Nanobody substitutions against a DUF1841 domain

The site on this DUF1841 domain-containing protein, from unclassified Candidatus Rokubacteria, poses a problem of mixed chemistry. A binder must cover nonpolar side chains on a largely helical surface while accommodating the glutamates and lysines among them.

Target sequence: MRYDPEAAPDPVKWLAMTEADRLAVVLRHHRSVKHYAGSPQLHAAIHVTVETQLAERHPAATDAMNRLIADGLRRHEALHAIGSVVAAEMFEIVKSKRTHDPEAYSRKLQSLTATAWRAGDGE

Starting nanobody: QVQLQESGGGLVQAGGSLRLSCAASGSTYLIGVYGWYRQAPGKEREFVAGIRGDGSTDYADSVKGRFTISRDNDTVYLQMNSLKPEDTAVYYCAAARLLLASEYFGELYWGQGTQVTVSS

Predicted starting complex, target first:
């Protein structure tokens, strides 16, 4: 399977892959098109997390994707916006010494806007 | 499947410096955030510093300007300058690992701790 962040992968094929295979196809794409600052492996892992949520129809992630696309983001930009919320939750786990909080995560997704993301768009 | 091992602790005089290291092994490419905590005798473990995957940092107010967190691949450092007796504690490395699962995607790991003692 070839990964293209501008096109949703087939959910059945995506969910049938192992986590390692999902990571490999996402990482292969990022290496082939550009260099990233920071950890390309972590960046790819965040892509996998978001794509898996979308393939499983996670309510808040699906709503955020649909909203960001409707507001004019490209799909890849919307993936980065949603991925920034994943990264923020990871930081709260360390800083607050707590487990993942799905309700707090969903509330942050609900507050994403294309305007705010475009002001900070790095990809 | 992440292991964290601290080193660099020891005894130092007030005003001195120490550099702590935390070596991560295992599925380290899934670590999205590293942090340092400390626990003084009779106190609860408190946040000291954190570093995100993009390199951005955050510090407890009590250490701002004196401590610097940094990362080089799978090793995280805490440079501690202008040490005070109040900095005496066991210092712990912490890391949040991404689990690649849609329902539960972050897990916190701890090192064993390294003692820092600052004498007057």
């Amino acid at each position: 399977m070839r990964y293209d962040p501008e096109a949703a992968p087939d959910p059945v094929k995506w969910l049938a892959m192992t986590e390692a295979d999902r990571l490999a196809v996402v990482l292969r794409h990022h290496r082939s098109v550009k260099h990233y600052a920071g950890s390309p492996q972590l960046h790819a892992a965040i892509h996998v997390t978001v794509e898996t949520q979308l393939a499983e129809r996670h309510p808040a992630a699906t709503d955020a994707m649909n909203r960001l696309i409707a507001d004019g983001l490209r799909r890849h930009e919307a993936l980065h916006a949603i991925g920034s919320v994943v990264a923020a939750e990871m930081f709260e786990i360390v800083k607050s010494k707590r487990t993942h909080d799905p309700e707090a995560y969903s509330r942050k997704l609900q507050s994403l806007t294309a305007t705010a993301w475009r002001a900070g768009d790095g990809e | 499947q992440v292991q964290l091992q601290e080193s660099g602790g020891g005894l130092v005089q007030a005003g001195g410096s120490l550099r702590l290291s935390c070596a991560a092994s295992g599925s380290t490419y899934l670590i999205g955030v590293y942090g340092w905590y400390r626990q003084a005798p009779g106190k609860e473990r408190e946040f000291v510093a954190g570093i995100r995957g993009d390199g951005s940092t955050d510090y407890a107010d009590s250490v701002k300007g004196r401590f610097t967190i940094s990362r080089d691949n799978d090793t995280v450092y805490l440079q501690m300058n202008s040490l005070k007796p109040e900095d005496t504690a066991v210092y712990y490395c912490a890391a949040a690992r991404l689990l690649l699962a849609s329902e539960y995607f972050g897990e916190l790991y701890w090192g064993q701790g390294t003692q820092v003692t600052v004498s007057s």

All structures and effects here come from computational prediction and may not reflect real binding. Numbering is sequential along each chain, not an antibody scheme. Every substitution is in the binder, and each step modifies the reference, the best design so far.

1. The first step combines p.Val33Ala in CDR1 with p.Ala101Gly and p.Gly106Pro in CDR3. Val33 rests on target Met90, Phe91 and Val94, while the other two only graze the target. The variant is predicted to bind more tightly and becomes the reference. Pro106 now covers target Glu89, Met90, Ile93 and His100. Its ring may add packing and stiffen the loop, offsetting the contacts that binder residues 33 and 102 lose.

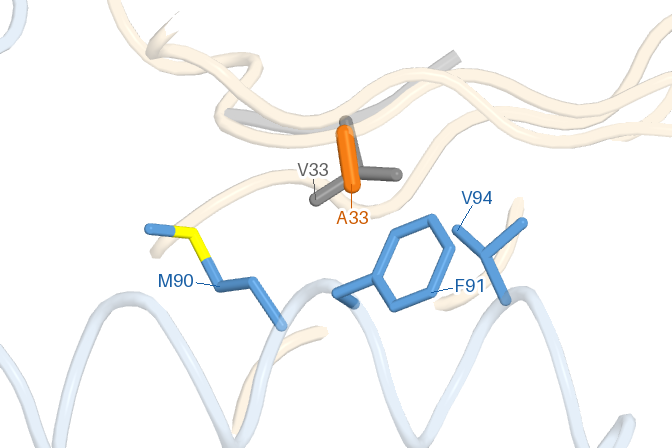
p.Val33Ala beside target Met90, Phe91 and Val94, with the old side chain gray, the new one orange and target residues blue. The close-ups each come from a single predicted structure, whose polar contacts are dashed; the text counts only contacts that most of the models share.

2. Next come p.Leu30Phe (CDR1), p.Leu98Tyr and p.Ser102Arg (CDR3). Leu98 lies against target Ala45, Ile46 and Met90, Leu30 brushes the same area, and Ser102 has no steady partner. Together they greatly weaken predicted binding. Tyr98 adds target Leu42 and Val86, and Phe30 reaches target Glu19 and Leu23, but binder Ala96 leaves target Met90. The two rings may crowd the interface.

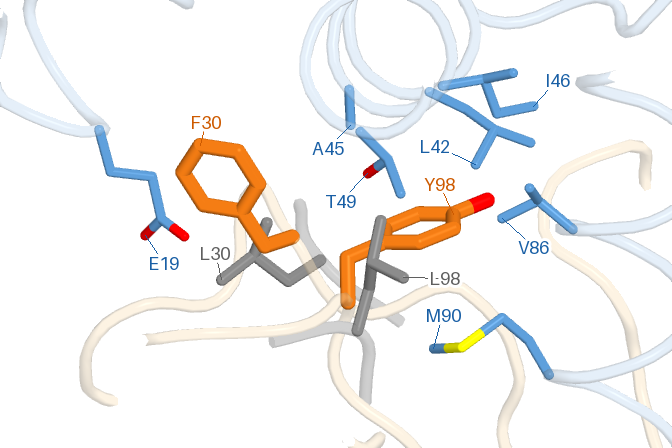
p.Leu98Tyr and p.Leu30Phe near target Glu19, Ala45, Ile46 and Met90.

3. This step introduces p.Asp54Lys (CDR2), p.Ala96Tyr, p.Gly101Ser and p.Ser102Leu (CDR3). Of the original residues, only Ala96 packs against the target, at Met90. The modelled complex weakens sharply, and the binder has no reliable placement. Tyrosine may not fit where alanine sat, although the other substitutions could contribute.

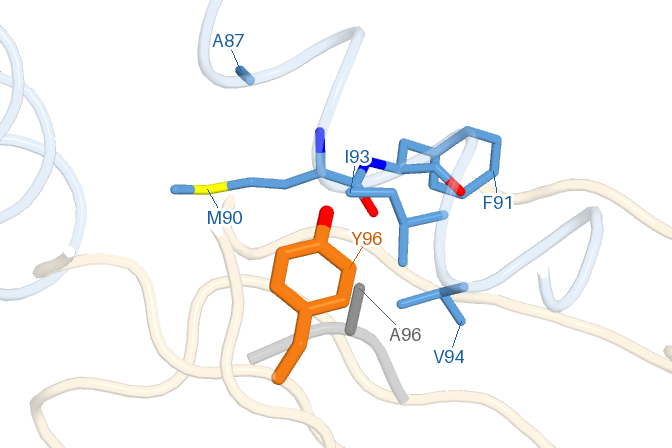
p.Ala96Tyr near target Met90, Ile93 and Val94.

4. CDR3 receives p.Gly101Leu, p.Ser102Asn and p.Leu108Ala. Leu108 covers target Ile93, Val94 and Lys97; the other two lack steady contacts. The variant likely ranks far below the reference. Ala108 only skims target Ile93, and the other replacements add little, suggesting a cost from lost nonpolar packing.

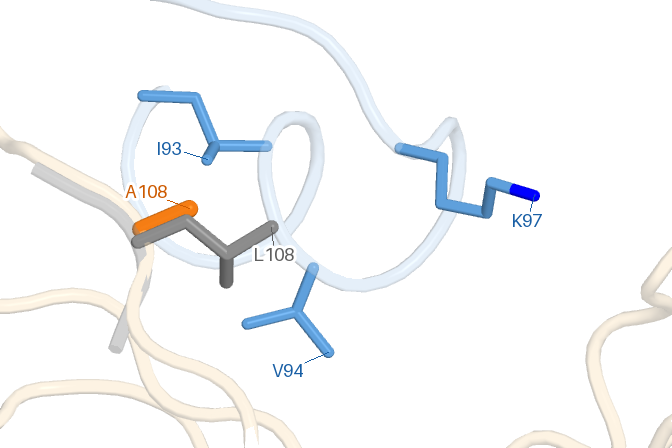
p.Leu108Ala beside target Ile93, Val94 and Lys97.

5. Here p.Ile31Asp (CDR1) joins p.Leu98Phe and p.Phe105His (CDR3). Ile31 grazes target Leu42, Leu98 sits on target Ala45, Ile46 and Met90, and Phe105 meets target His100. The set is a large predicted loss for binding. Asp31 lies near target Glu19, Phe98 trades target Ala45 and Ile46 for other neighbors, and His105 makes little contact. Charge repulsion and a displaced side chain at 98 are plausible causes.

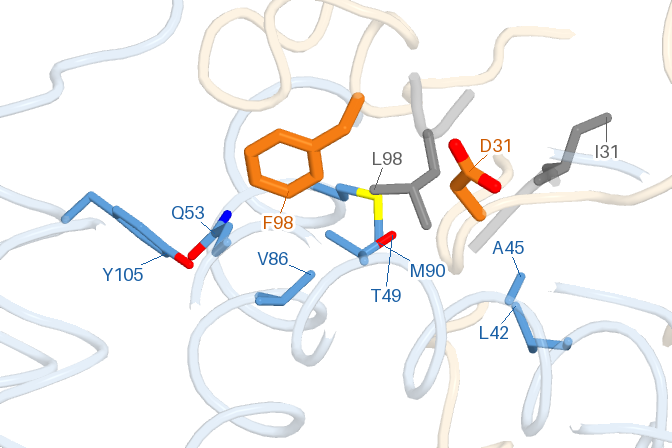
p.Leu98Phe and p.Ile31Asp near target Leu42, Ala45, Val86 and Met90.

6. The substitutions are p.Gly50Asp and p.Arg52Lys (CDR2), with p.Pro106Tyr and p.Leu108Gly (CDR3). Gly50 grazes target Phe91, Arg52 packs there, and Pro106 and Leu108 flank target Ile93. The variant shows a large drop in computed affinity. Lys52 keeps its partner, but Tyr106 loses target His100 and Gly108 gives up nearly all its packing. Shortening residue 108 is again a suspect, as is placing a charge near nonpolar target Val94.

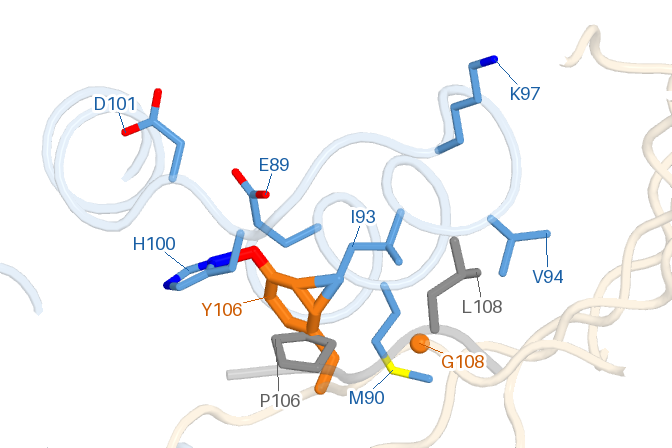
p.Pro106Tyr and p.Leu108Gly beside target Ile93, Val94, Lys97 and His100.

7. This step makes p.Leu30Gly and p.Tyr34Met (CDR1), with p.Gly53Ser (CDR2). All three positions touch lightly, near target Leu42 or Val94. The complex is predicted to bind more tightly, making this the reference. The new residues remain peripheral, but binder Tyr29 gains a hydrogen bond to target Glu19 and binder Leu98 reaches target Val86. The benefit may be indirect, through loop settling.

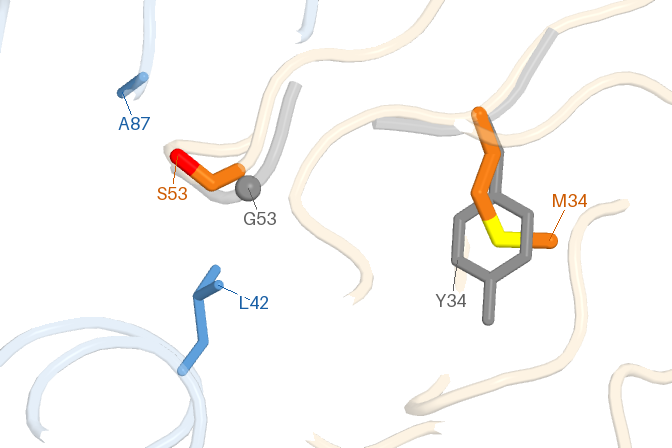
p.Gly53Ser and p.Tyr34Met, shown with target Leu42 and Ala87.

8. In CDR2, p.Asp58Thr replaces the salt-bridge partner of target Lys95. In CDR3, p.Tyr104Met, p.Phe105Trp and p.Pro106Leu replace residues on target Thr49, His100 and the surface around Ile93, respectively. The combination leaves predicted binding about unchanged, so the reference stays. The bridge disappears and Met104 has no steady contact, while Trp105 spreads onto target Thr49, Glu89 and Tyr105, and Leu106 keeps proline's partners. Gains and losses may cancel.

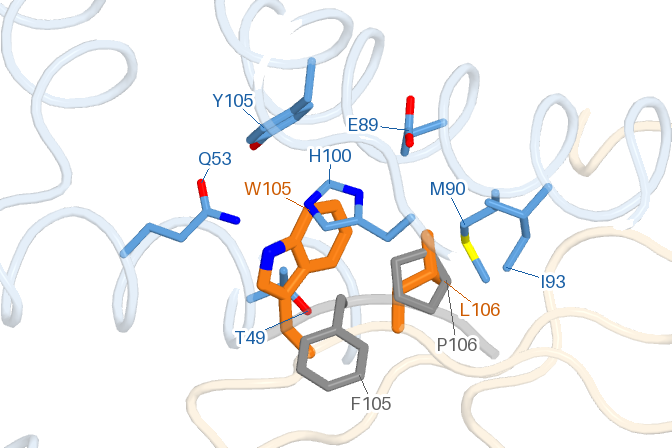
p.Pro106Leu and p.Phe105Trp near target Thr49, Glu89, Ile93 and His100.

9. CDR1 takes p.Gly32Val and p.Gly35Ile, and CDR3 takes p.Leu100Phe and p.Leu108Thr. The glycines hardly meet the target, Leu100 lies on target Glu19, Leu23, Ala45 and Val48, and Leu108 retains its usual patch. The predicted complex weakens greatly and has no dependable arrangement. Added bulk at three positions and a shorter, more polar residue 108 are all possible causes.

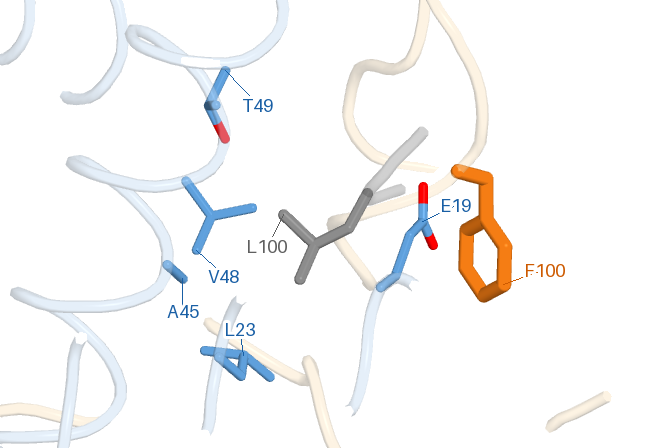
p.Leu100Phe near target Glu19, Leu23, Ala45 and Val48.

10. CDR2 receives p.Gly50Val, p.Ser53Tyr and p.Asp58Glu. Gly50 skims target Phe91, Ser53 skims target Leu42 and Ala87, and Asp58 pairs with target Lys95. The variant likely ranks below the reference. All three replacements pack more and the salt bridge survives, yet binder Ala33 loses target Met90 and Phe91. Bulk at 50 or 53 may prop the surfaces apart.

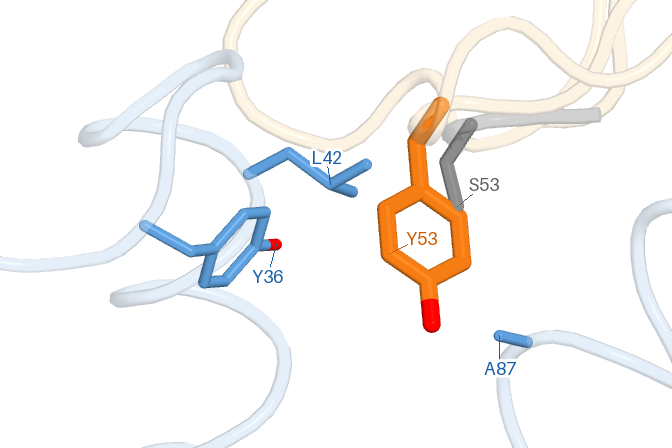
p.Ser53Tyr near target Tyr36, Leu42 and Ala87.

11. This step applies p.Ala96Phe, p.Leu98Met and p.Ser102Tyr to CDR3. Ala96 and Leu98 share target Met90, while Ser102 brushes target Glu56. The set is a major loss for predicted binding, with no trustworthy binding geometry. As in step 3, a ring at 96 may be too large, though it is not tested alone.

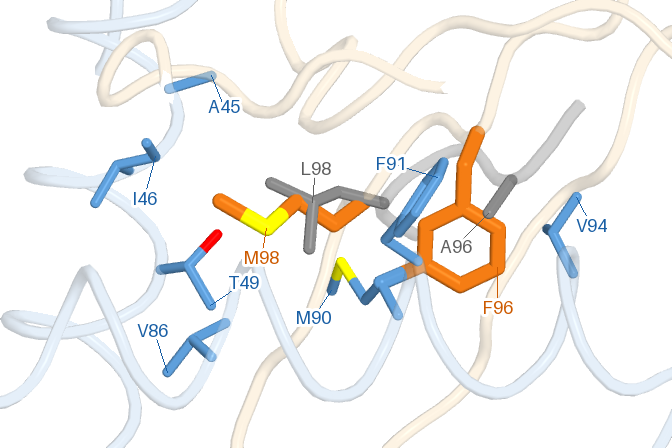
p.Leu98Met and p.Ala96Phe near target Ile46, Val86 and Met90.

12. Each loop changes, through p.Ile31Phe, p.Arg52Leu and p.Glu103Asn. Ile31 grazes target Leu42, Arg52 rests on target Phe91, and Glu103 has no steady partner. Computed affinity falls steeply. Leu52 keeps target Phe91 and adds Ala87, so the replacements' own contacts do not explain this. Elsewhere, binder Tyr29 and Tyr37 each lose a hydrogen bond, perhaps reflecting a shifted fit.

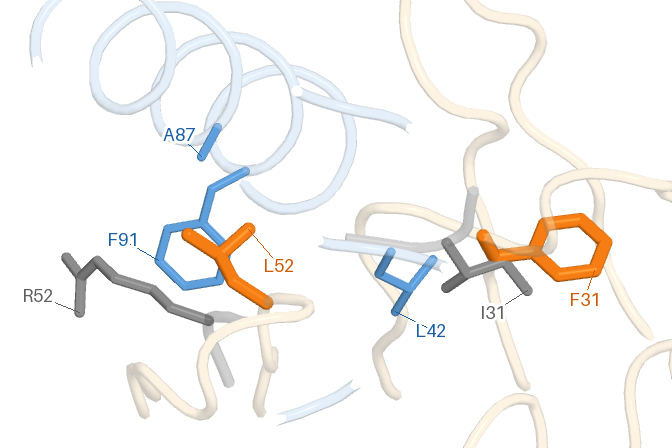
p.Arg52Leu and p.Ile31Phe beside target Leu42, Ala87 and Phe91.

13. Here p.Asp54Ser and p.Asp58Glu (CDR2) accompany p.Arg97Ser and p.Phe105Glu (CDR3). Asp54 and Arg97 lack steady contacts, Asp58 bridges to target Lys95, and Phe105 touches target His100. The variant is predicted to bind more tightly and becomes the reference. Ser54 hydrogen-bonds to target Glu123, which aspartate would tend to repel, and Glu105 stays on target His100. Glu58 adds packing on target Lys95 but also appears in step 10, so it cannot take sole credit.

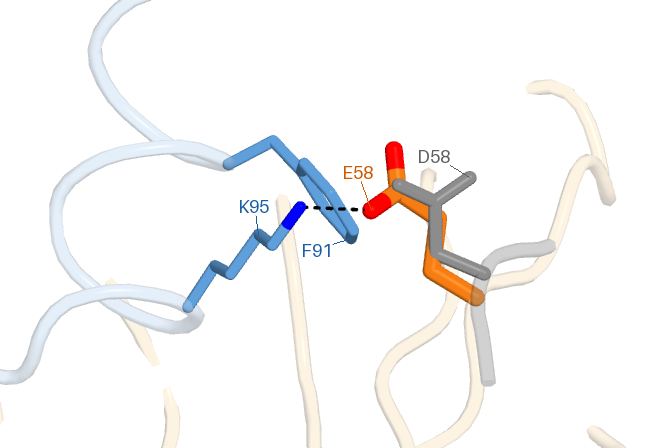
p.Asp58Glu beside target Phe91 and Lys95.

14. This step combines p.Tyr29Arg (CDR1), p.Gly50Asp (CDR2), p.Leu100Tyr and p.Tyr104Met (CDR3). Tyr29 lies on target Leu23 and Gln41, Gly50 grazes target Phe91, and Leu100 and Tyr104 contact target Glu19, the tyrosine through a hydrogen bond. The substitutions greatly weaken predicted binding and leave the binder's position uncertain. Met104 is tolerated in step 8, so the new charges or the ring at 100 seem likelier causes.

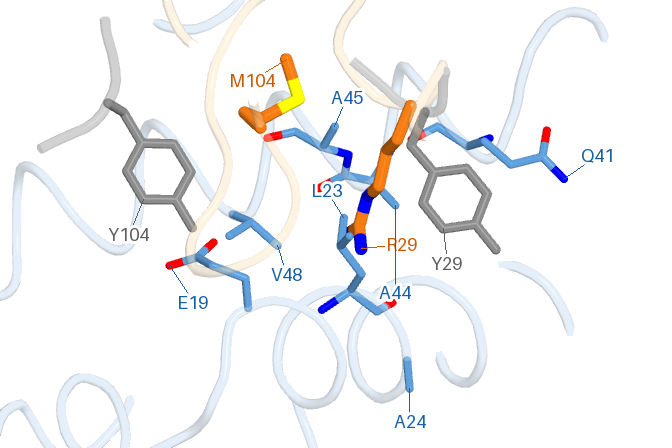
p.Tyr104Met and p.Tyr29Arg laid onto the reference pose, near target Glu19, Leu23 and Gln41.

15. The substitutions are p.Ala33Thr (CDR1), p.Glu58Met (CDR2) and p.Ala96Gly (CDR3). The alanines both rest on target Met90, and Glu58 pairs with target Lys95. The modelled complex weakens sharply, with no convincing placement. A hydroxyl facing nonpolar surface or the missing methyl at 96 may be responsible; step 8 suggests that losing the salt bridge alone need not be.

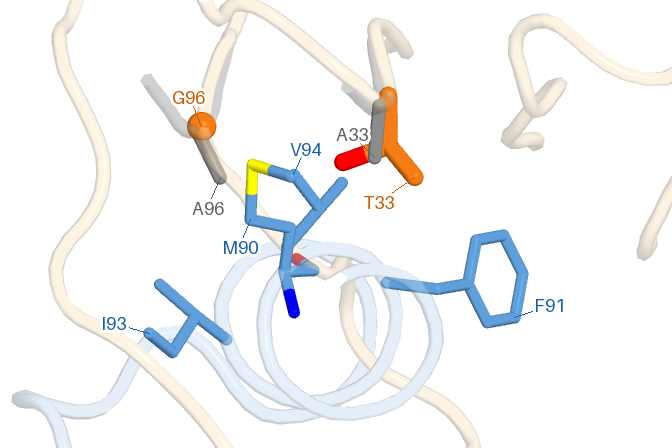
p.Ala33Thr and p.Ala96Gly laid onto the reference pose, near target Met90, Phe91, Ile93 and Val94.

The best design comes from step 13 and carries the substitutions of steps 1, 7 and 13. It is predicted to bind far better than the starting nanobody, with a confidently modelled interface.

Final sequence: QVQLQESGGGLVQAGGSLRLSCAASGSTYGIGAMGWYRQAPGKEREFVAGIRSSGSTEYADSVKGRFTISRDNDTVYLQMNSLKPEDTAVYYCAAASLLLGSEYEPELYWGQGTQVTVSS

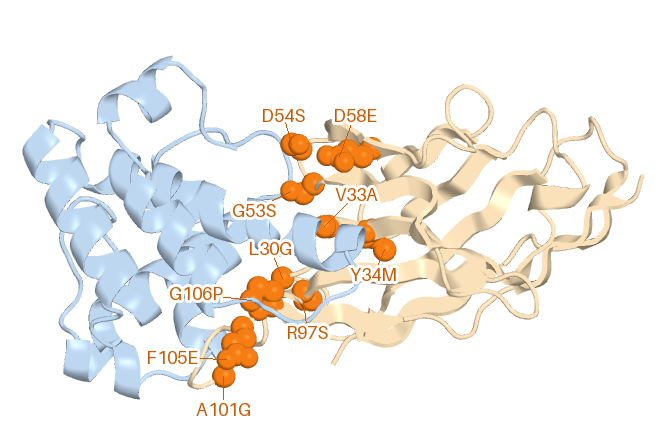
The final complex, with the target pale blue, the binder pale orange and side chains that differ from the start as orange spheres.

Because substitutions always come in groups, preferences at single positions are inferences. The predictions favor close nonpolar coverage of target Met90, Phe91, Ile93 and Val94, using alanine at binder 33 and 96, leucine at 98 and 108, and proline or possibly leucine at 106. Binder Arg52 rests on target Phe91, while framework Tyr37 hydrogen-bonds to the target backbone at Val94, Lys95 and Lys97, supported by packing from binder Phe47 and Trp110.

At the rim, they favor an acid at binder 58 for target Lys95 and a small hydroxyl at 54 for target Glu123. Binder Tyr29 covers target Leu23 and Gln41, and binder Leu100 and Tyr104 meet target Glu19. The changes to avoid, by the same predictions, are rings at binder 96, 98 or 100, shortening Leu108, adding a side chain at 50, and placing an acid at 31 near target Glu19.